The target is a HigA family addiction module antidote protein from Oceanospirillaceae, possibly a single domain of it. Its site is a patch of helices and loops with a hydrophobic middle and charged edges.

Target sequence: MKSSLHLRKPEHPGRFLDRCYLKAMNINQSDLARELGISRRRINEIVNGQRAITADTALKLSYFFGTHPMIWLEKQQLWELYCVTRHRLR

Starting antibody Fv: VH: QVQLVQSGAEVKKPGSSVKVSCKASGGIVNDNNASWVRQAPGQGLEYLGWIVTRLGKAKYNEKFKGRVTITADKSTSTAYMELSSLRSEDTAVYYCARLSYSFDFDGIGLAYWGQGTMVTVSS VL: DVVMTQSPLSLPVTLGQPASISCRSSQSYNDSSAKYSFYWFQQRPGQSPRRLIYKASTRDSGVPDRFSGSGSGTDFTLKISRVEAEDVGVYYCMQSLEIPPTFGQGTKLEIK

Folding the sequences together gives this model.
Amino acid sequence: MKSSLHLRKPEHPGRFLDRCYLKAMNINQSDLARELGISRRRINEIVNGQRAITADTALKLSYFFGTHPMIWLEKQQLWELYCVTRHRLR
Amino acid sequence: QVQLVQSGAEVKKPGSSVKVSCKASGGIVNDNNASWVRQAPGQGLEYLGWIVTRLGKAKYNEKFKGRVTITADKSTSTAYMELSSLRSEDTAVYYCARLSYSFDFDGIGLAYWGQGTMVTVSS
Amino acid sequence: DVVMTQSPLSLPVTLGQPASISCRSSQSYNDSSAKYSFYWFQQRPGQSPRRLIYKASTRDSGVPDRFSGSGSGTDFTLKISRVEAEDVGVYYCMQSLEIPPTFGQGTKLEIK
């Protein structure tokens, strides 16, 4: 069995949050930030793929949207592995 | 013990609207989300949409674009679904469903269901 | 929309024998997200649907251990190790990761 060395680029969990929830439901970042008790700047950085989703943030998103917290955390881990692996293959 | 109690059956004429209520009582539910699903006679389940109650924001199945409105009143633990411009193919049982959620990572999809509300659309 | 395809749609089973229901998603992922957002429901005649399985394989409270779920990616299976008379009804799979959430067509289980 041969495995490919190239990686399929995963979607950053912040991009997923924006696409599947914020944009899909017309929720602006300011409203989300207020409801989660997280700064607007942090939400913006997450949505733009510039800040990691921590376990604390994943739990807040879970309670708010009714998702399983591992959806956020697994996507974050896959993103980080992708970035490290891509760097090493260059 | 969580119960979801829906409003009673309705008979409607084509072109009119119906608004079905669903009140949650007993036990602990995720009070920020509510979902609506329907089932035409002899047919399968069809998702209508959901609401994030704290923001009053809803997302709908595009099949119903513009005809369905989902709202909620957190203070009474009641969700509502209104379907307008009714057609005979809208004859169905309409269910509300709500999440069960806790810190132990229990499942979050449609843990509790109402008894259903029969809506009959006929001339 | 993500299409969930169940097989078979009609499932006559002899009392006490095993039953197996498949559900295939039209959408694949390179992670476990589908599993965390995958459910099985049971609808007995004349009743509201009841959640049986969440996270593809976790039984809901009060669900007998003769029910088991498995699968990941695009292929999911519900099994009943020994069918009992009370198991008659229609079984639905559902995904809720992609909006809108979608159900399979349903599998009608009957005792023959």
């Amino acid at each position: 069995m041969k495995s490919s060395l190239h990686l399929r680029k995963p979607e950053h969990p912040g991009r997923f949050l924006d696409r599947c929830y914020l944009k899909a439901m017309n929720i602006n970042q300011s409203d989300l930030a207020r409801e989660l008790g997280i700064s607007r700047r942090r939400i913006n950085e997450i949505v733009n793929g510039q800040r990691a989703i921590t376990a604390d943030t994943a739990l807040k998103l879970s309670y708010f949207f009714g998702t399983h917290p591992m959806i956020w955390l697994e996507k974050q881990q896959l993103w980080e592995l992708y970035c490290v692996t891509r760097h090493r293959l260059r | 013990q969580v119960q979801l109690v829906q409003s009673g059956a309705e008979v409607k004429k084509p072109g009119s609207s119906v608004k079905v209520s669903c009140k949650a009582s007993g036990g602990i539910v995720n009070d920020n989300n509510a979902s609506w699903v329907r089932q035409a006679p002899g047919q399968g389940l069809e998702y209508l949409g959901w609401i994030v109650t704290r923001l009053g924001k809803a997302k709908y199945n595009e099949k119903f674009k513009g005809r369905v409105t989902i709202t909620a009143d957190k203070s009474t633990s009641t969700a509502y679904m209104e379907l307008s411009s009714l057609r005979s193919e809208d004859t169905a049982v309409y269910y509300c469903a709500r999440l069960s959620y806790s810190f132990d990572f229990d499942g979050i999809g449609l843990a509790y269901w109402g008894q259903g509300t029969m809506v009959t659309v006929s001339s | 929309d993500v299409v969930m395809t169940q097989s078979p749609l009609s499932l006559p089973v002899t009392l006490g024998q095993p039953a197996s229901i498949s559900c295939r998603s039209s959408q694949s992922y390179n992670d476990s997200s589908a599993k965390y957002s995958f459910y099985w429901f049971q609808q007995r005649p004349g009743q509201s649907p009841r959640r049986l399985i969440y996270k593809a394989s976790t039984r809901d409270s009060g669900v007998p251990d003769r029910f088991s779920g498995s699968g990941s990616g695009t292929d999911f299976t519900l099994k009943i190790s020994r069918v009992e008379a009370e198991d008659v009804g229609v079984y639905y799979c559902m995904q809720s990761l992609e909006i809108p959430p979608t159900f399979g067509q349903g599998t009608k289980l009957e005792i023959k």

All structures were modelled, and every statement about binding came from prediction rather than measurement. Numbering is sequential along each chain, not by an antibody scheme.

At the start, the heavy-chain CDR-H2 loop covered target Met25, Ile27 and Phe64, while CDR-H3 lay along the stretch from target Leu59 to Pro69. Light-chain CDR-L1 met the target helix carrying Ile71, Glu74 and Lys75, and CDR-L3 reached target Phe16 and Arg19.

In round 1, light-chain Tyr36→Asn was predicted to be strongly unfavorable for binding. The CDR-L1 tyrosine had rested against target His68, Met70 and Ile71, whereas asparagine offered only a hydrogen bond to target Glu74. Light-chain Ser32 also lost its backbone bond to that glutamate. A small polar group probably could not make up for the ring's packing, and tyrosine stayed.

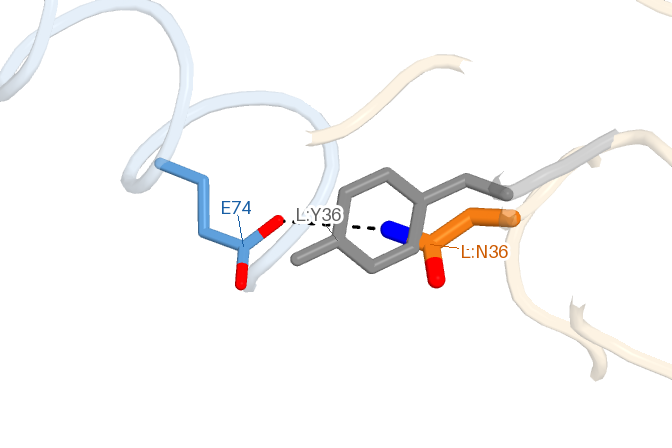
Light-chain Tyr36→Asn beside target Glu74, with the old binder laid onto the new pose, the old side chain gray, the new one orange and the target blue. Only one of the repeated predictions is pictured each time, with dashes for its possible hydrogen bonds; a bond that most other predictions lack is treated as absent in the text.

For round 2, heavy-chain Val52→Phe, the computed call was no difference. This CDR-H2 position still touched target Met25 and Phe65 but exchanged target Phe64 for Ile27. The larger side chain seemed merely to redistribute hydrophobic contact, and it was not kept.

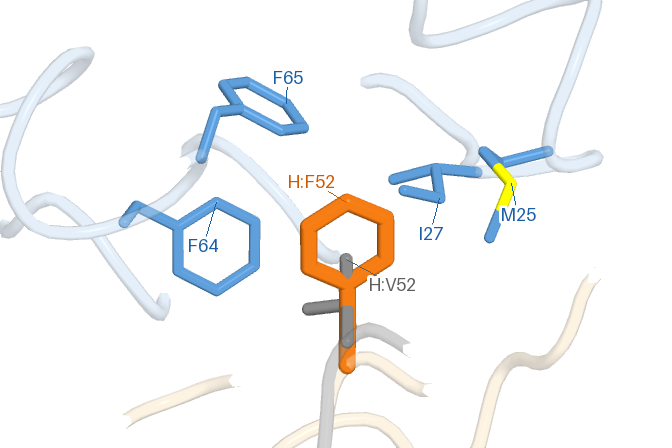
Heavy-chain Val52→Phe among target Met25, Ile27, Phe64 and Phe65.

In the round 3 prediction, light-chain Ile99→Pro appeared to boost binding. Isoleucine in CDR-L3 had only grazed target Cys20, while proline settled against it. The heavy chain gained packing on target Ala24, Ser62 and His68, although hydrogen bonds to target Tyr63 and Lys75 disappeared. Proline's rigid ring may have seated the loop more snugly. This design became the running best.

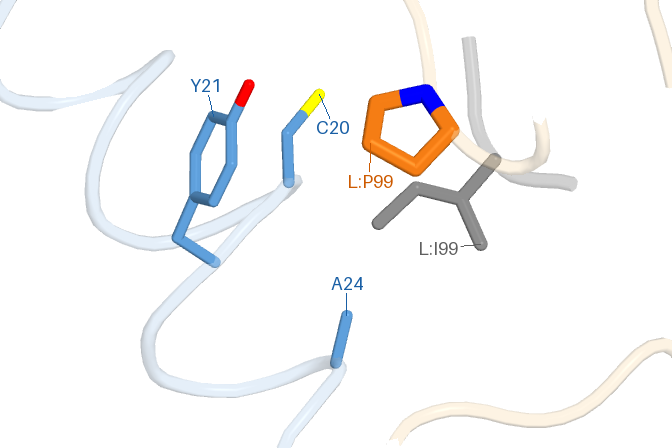
Light-chain Ile99→Pro near target Cys20, Tyr21 and Ala24.

Predicted binding after heavy-chain Ile108→Leu, in round 4, was on par with that of the running best. Both isomers lay against target Gly66, Thr67 and His68, suggesting that this CDR-H3 position was indifferent to where the side chain branched. Isoleucine was retained.

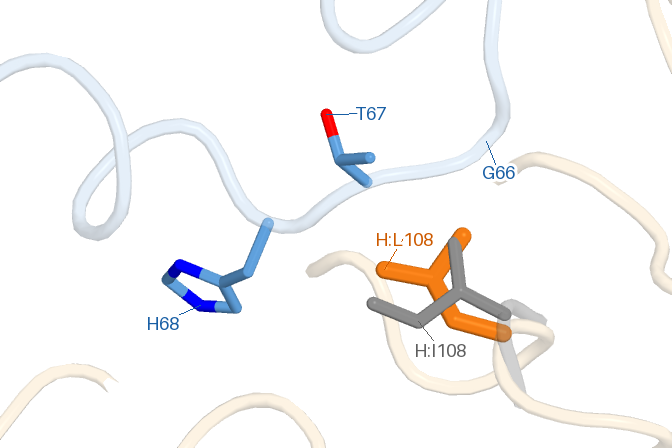
Heavy-chain Ile108→Leu with target Gly66, Thr67 and His68.

In round 5, heavy-chain Asn32→Gln was expected to leave the complex with the target unchanged. Neither amide held a steady target contact from CDR-H1 in this comparison, so the added length apparently found nothing to engage. The replacement was dropped.

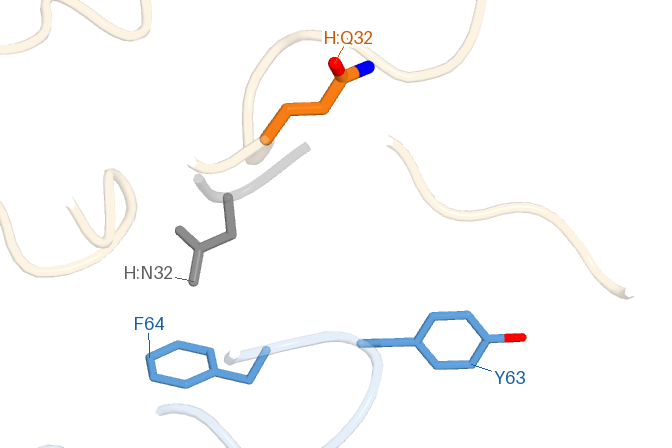
Heavy-chain Asn32→Gln near target Tyr63 and Phe64.

Round 6 tried light-chain Tyr36→Phe, and the modelled verdict was neutral for binding. Phenylalanine kept the packing on target His68 and Met70, though not on Ile71. Set beside the asparagine result, this suggested that the ring mattered more than its hydroxyl. The running best kept tyrosine.

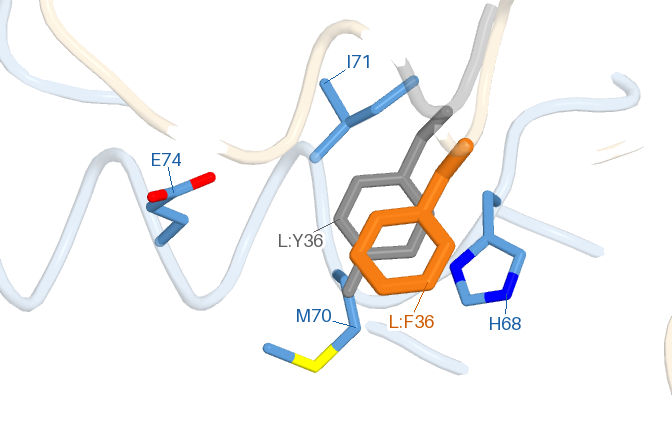
Light-chain Tyr36→Phe with target His68, Met70, Ile71 and Glu74.

In round 7, heavy-chain Lys59→Phe + Ser102→Ile was predicted to be neutral for binding. In CDR-H2, phenylalanine covered target Ala24 and Met25 just as lysine had. In CDR-H3, serine had brushed target Tyr63, and isoleucine found no lasting partner. The added hydrophobic surface reached no new target residue, and neither replacement was carried forward.

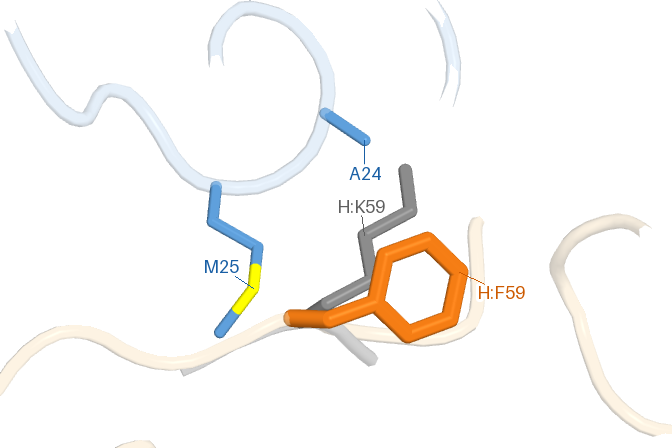
Heavy-chain Lys59→Phe beside target Ala24 and Met25.

Heavy-chain Val52→Pro, in round 8, drew a computed call of no difference. Proline held on to target Met25 but let go of Phe64 and Phe65. Heavy-chain Thr53 picked up target Phe64, and heavy-chain Asn30 bonded to the backbone of target Tyr63, perhaps offsetting the packing lost along CDR-H2. Valine remained.

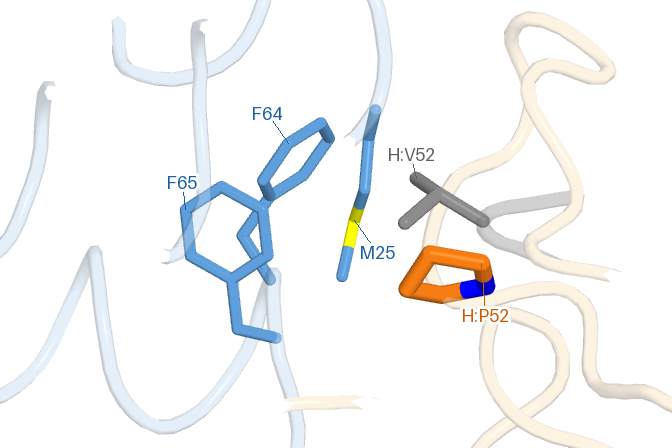
Heavy-chain Val52→Pro with target Met25, Phe64 and Phe65.

As modelled in round 9, heavy-chain Asn33→Gln appeared to be neutral. This CDR-H1 residue's hydrogen bond moved from the backbone of target Phe64 to that of Phe65. That looked like an even trade, and asparagine was kept.

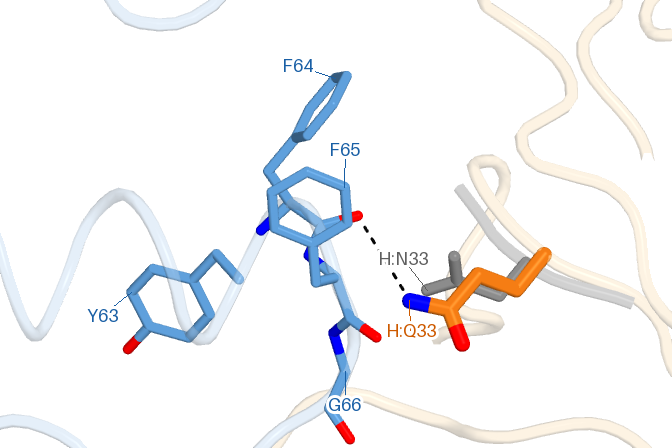
Heavy-chain Asn33→Gln alongside target Tyr63, Phe64, Phe65 and Gly66.

After light-chain Ser37→Asp in round 10, predicted binding matched that of the running best. Aspartate in CDR-L1 pressed against target Ile71, which serine had scarcely reached, while CDR-H3 lost contact with target Ser62 and His68. A carboxylate probably gained little from a hydrocarbon neighbor. Serine stayed.

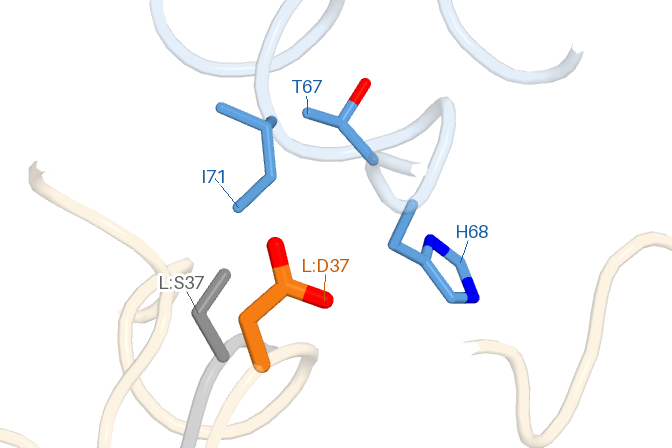
Light-chain Ser37→Asp near target Thr67, His68 and Ile71.

In round 11, light-chain Ser32→Gly + Ser33→Thr was expected to make the complex neither stronger nor weaker. Glycine lost the backbone hydrogen bond to target Glu74. Threonine turned glancing contacts into packing on target Ile71 and Lys75, with a hydrogen bond to the lysine. Loss and gain within CDR-L1 may have cancelled, and the pair was set aside.

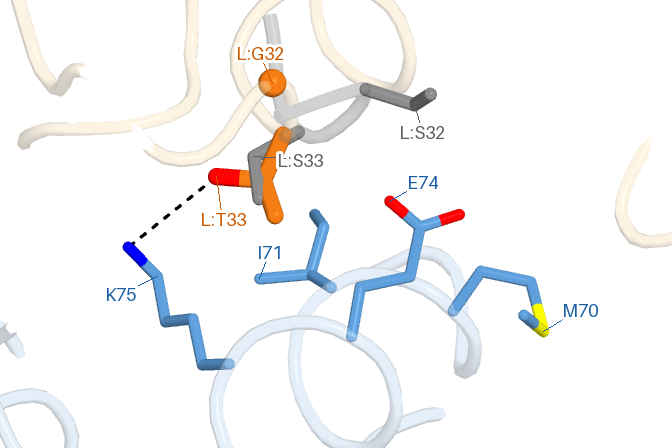
Light-chain Ser32→Gly + Ser33→Thr with target Met70, Ile71, Glu74 and Lys75.

Round 12 brought heavy-chain Trp50→Tyr + light-chain Pro99→Ala, with a predicted verdict of strongly destabilizing. Tryptophan in CDR-H2 had spanned target Tyr21, Met25 and Phe65, but tyrosine reached only Met25. Alanine gave up proline's contact with target Cys20. Thinner packing across adjoining hydrophobic residues was a plausible cause, though the damage could not be assigned to either replacement alone. Both were discarded.

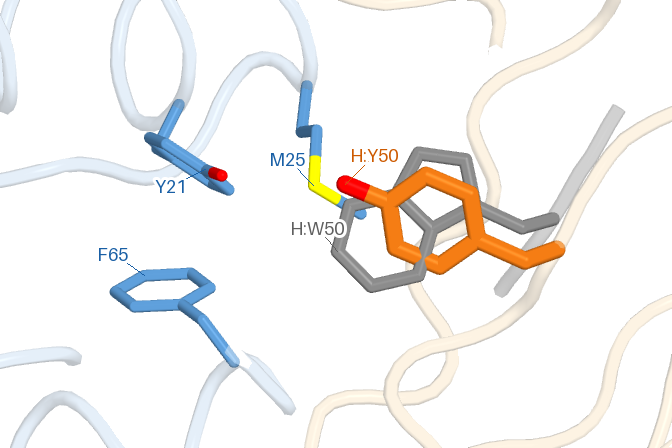
Heavy-chain Trp50→Tyr with target Tyr21, Met25 and Phe65.

In round 13, light-chain Asn30→Gln + Thr58→Ser was predicted to be favorable for binding. Asparagine in CDR-L1 had only skimmed target Arg8 and Leu78. The longer glutamine lay against Arg8 and hydrogen-bonded to its backbone. Light-chain position 58, in CDR-L2, had no stable target contact before or after. Glutamine's reach was therefore a plausible explanation, but it was never tested alone. Both replacements entered the running best.

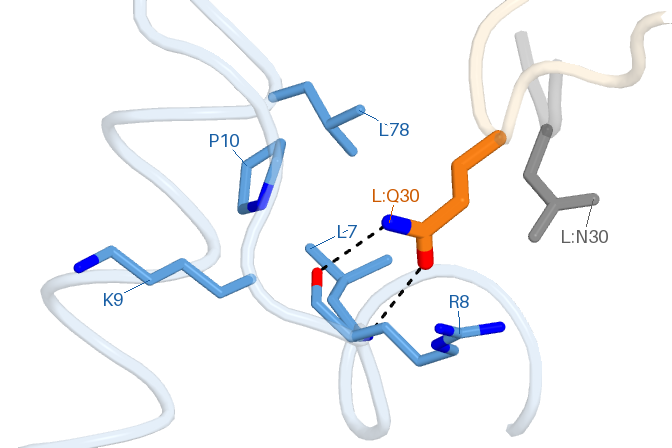
Light-chain Asn30→Gln near target Leu7, Arg8, Lys9, Pro10 and Leu78.

For heavy-chain Lys57→Phe, in round 14, the computed call was worse. The CDR-H2 lysine had lain along target Asn26 and Ile27 and hydrogen-bonded to the Asn26 backbone. Phenylalanine, whose side chain cannot make that bond, sat against target Ile27 and Phe64. Its loop neighbors also lost packing on target Met25 and Glu35, so the ring may have disturbed the loop's fit. Lysine was retained.

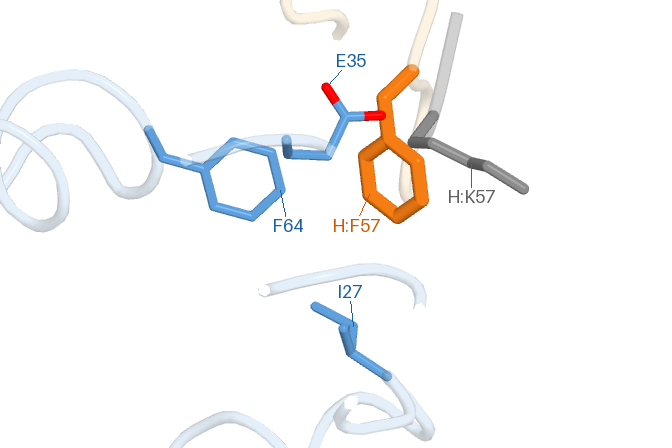
Heavy-chain Lys57→Phe with target Ile27, Glu35 and Phe64, the old binder laid onto the new pose.

In the round 15 model, heavy-chain Trp50→Ala + light-chain Glu98→Tyr appeared to compromise binding. Alanine lost tryptophan's hold on target Tyr21 and Met25. In CDR-L3, tyrosine leaned on target Phe16 and Cys20 but forfeited glutamate's salt bridge with target Arg19. Either loss could have been responsible, and neither replacement was kept.

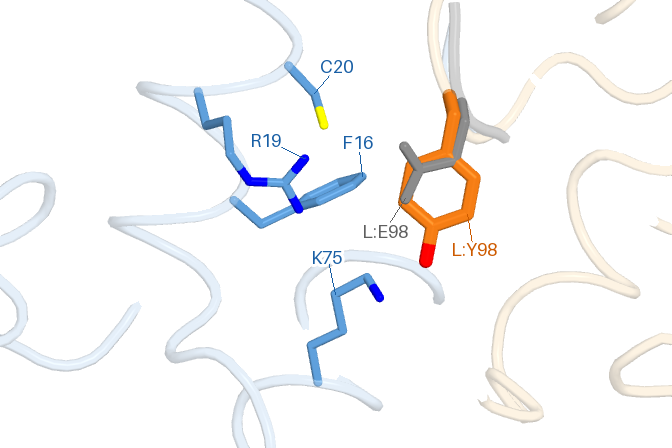
Light-chain Glu98→Tyr with target Phe16, Arg19, Cys20 and Lys75.

After heavy-chain Trp50→Phe + Val52→Leu + Leu99→Glu in round 16, predicted binding was better than that of the running best. Phenylalanine kept target Met25 but lost Tyr21, and the new leucine kept target Met25 and Phe65 but lost Phe64. Glutamate in CDR-H3 hardly met target Gly66, where the old leucine had packed. These local contacts did not explain the gain.

Elsewhere, light-chain Ser33 gained a backbone hydrogen bond to target Glu74, and light-chain Glu98 gained packing on target Phe16 and Cys20. The Fv may have settled in a way that helped the light chain. All three replacements were carried forward, with no single one credited.

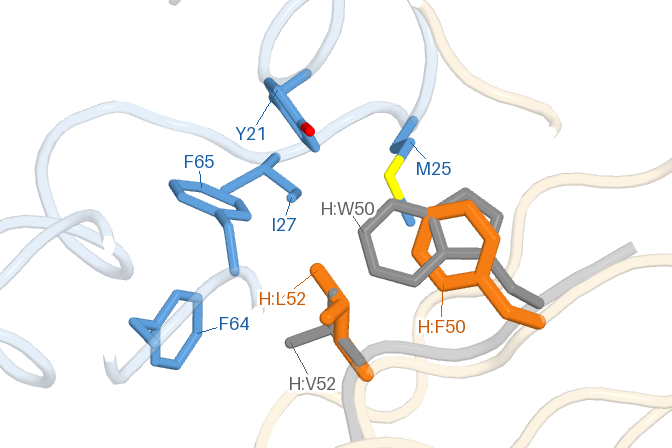
Heavy-chain Trp50→Phe + Val52→Leu among target Tyr21, Met25, Ile27, Phe64 and Phe65.

In round 17, light-chain Ser37→Asn was expected to weaken the complex with the target. Asparagine made fuller contact with target Ile71 than serine had, and target Glu74 exchanged its bond to the light-chain Ser33 backbone for one to light-chain Ser32. Aspartate had made the same Ile71 contact without penalty in an earlier design, so the contacts left the cause unclear. Serine stayed.

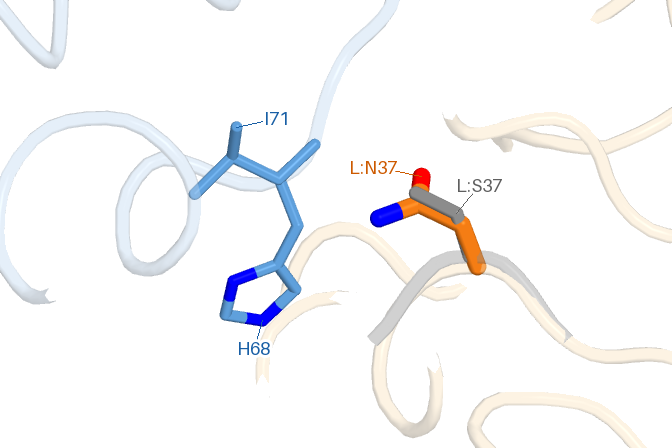
Light-chain Ser37→Asn beside target His68 and Ile71.

The overall best was the round 16 design, carrying heavy-chain Trp50→Phe + Val52→Leu + Leu99→Glu and light-chain Asn30→Gln + Thr58→Ser + Ile99→Pro. It was predicted to bind far better than the start, and its interface was modelled with confidence.

Final sequence: VH: QVQLVQSGAEVKKPGSSVKVSCKASGGIVNDNNASWVRQAPGQGLEYLGFILTRLGKAKYNEKFKGRVTITADKSTSTAYMELSSLRSEDTAVYYCARESYSFDFDGIGLAYWGQGTMVTVSS VL: DVVMTQSPLSLPVTLGQPASISCRSSQSYQDSSAKYSFYWFQQRPGQSPRRLIYKASSRDSGVPDRFSGSGSGTDFTLKISRVEAEDVGVYYCMQSLEPPPTFGQGTKLEIK

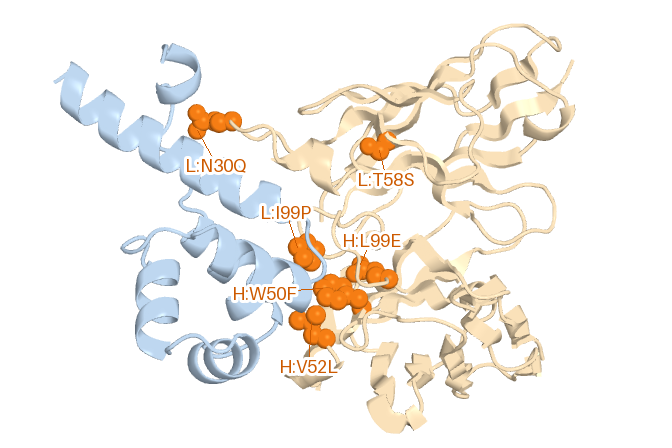
The whole final complex, with the target pale blue, the binder pale orange and side chains that differ from the start as orange spheres.

Against this target, the predictions favored hydrophobic cover over the middle of the site. Heavy-chain Phe50, Leu52 and Leu55 together covered target Met25, Ile27, Phe64 and Phe65, while heavy-chain Tyr101, Phe105 and Ile108 lined the stretch from target Leu59 to Pro69. Light-chain position 36 called for an aromatic ring against target His68 and Met70. Light-chain Pro99, against target Cys20 and Tyr21, was the only replacement shown to improve predicted binding by itself.

At the edges, the favored design paired charges: heavy-chain Arg54 with target Glu35, light-chain Asp31 with target Lys75, and light-chain Glu98 with target Arg19. It also used long polar residues, heavy-chain Lys57 and light-chain Gln30, to reach the target backbone at Asn26 and Arg8.

The predictions argued against asparagine at light-chain positions 36 and 37 and phenylalanine at heavy-chain position 57. They also disfavored heavy-chain Trp50→Tyr + light-chain Pro99→Ala and heavy-chain Trp50→Ala + light-chain Glu98→Tyr, each judged only as a pair. Single hydrophobic exchanges at heavy-chain positions 52 and 108 were tolerated but brought no predicted gain.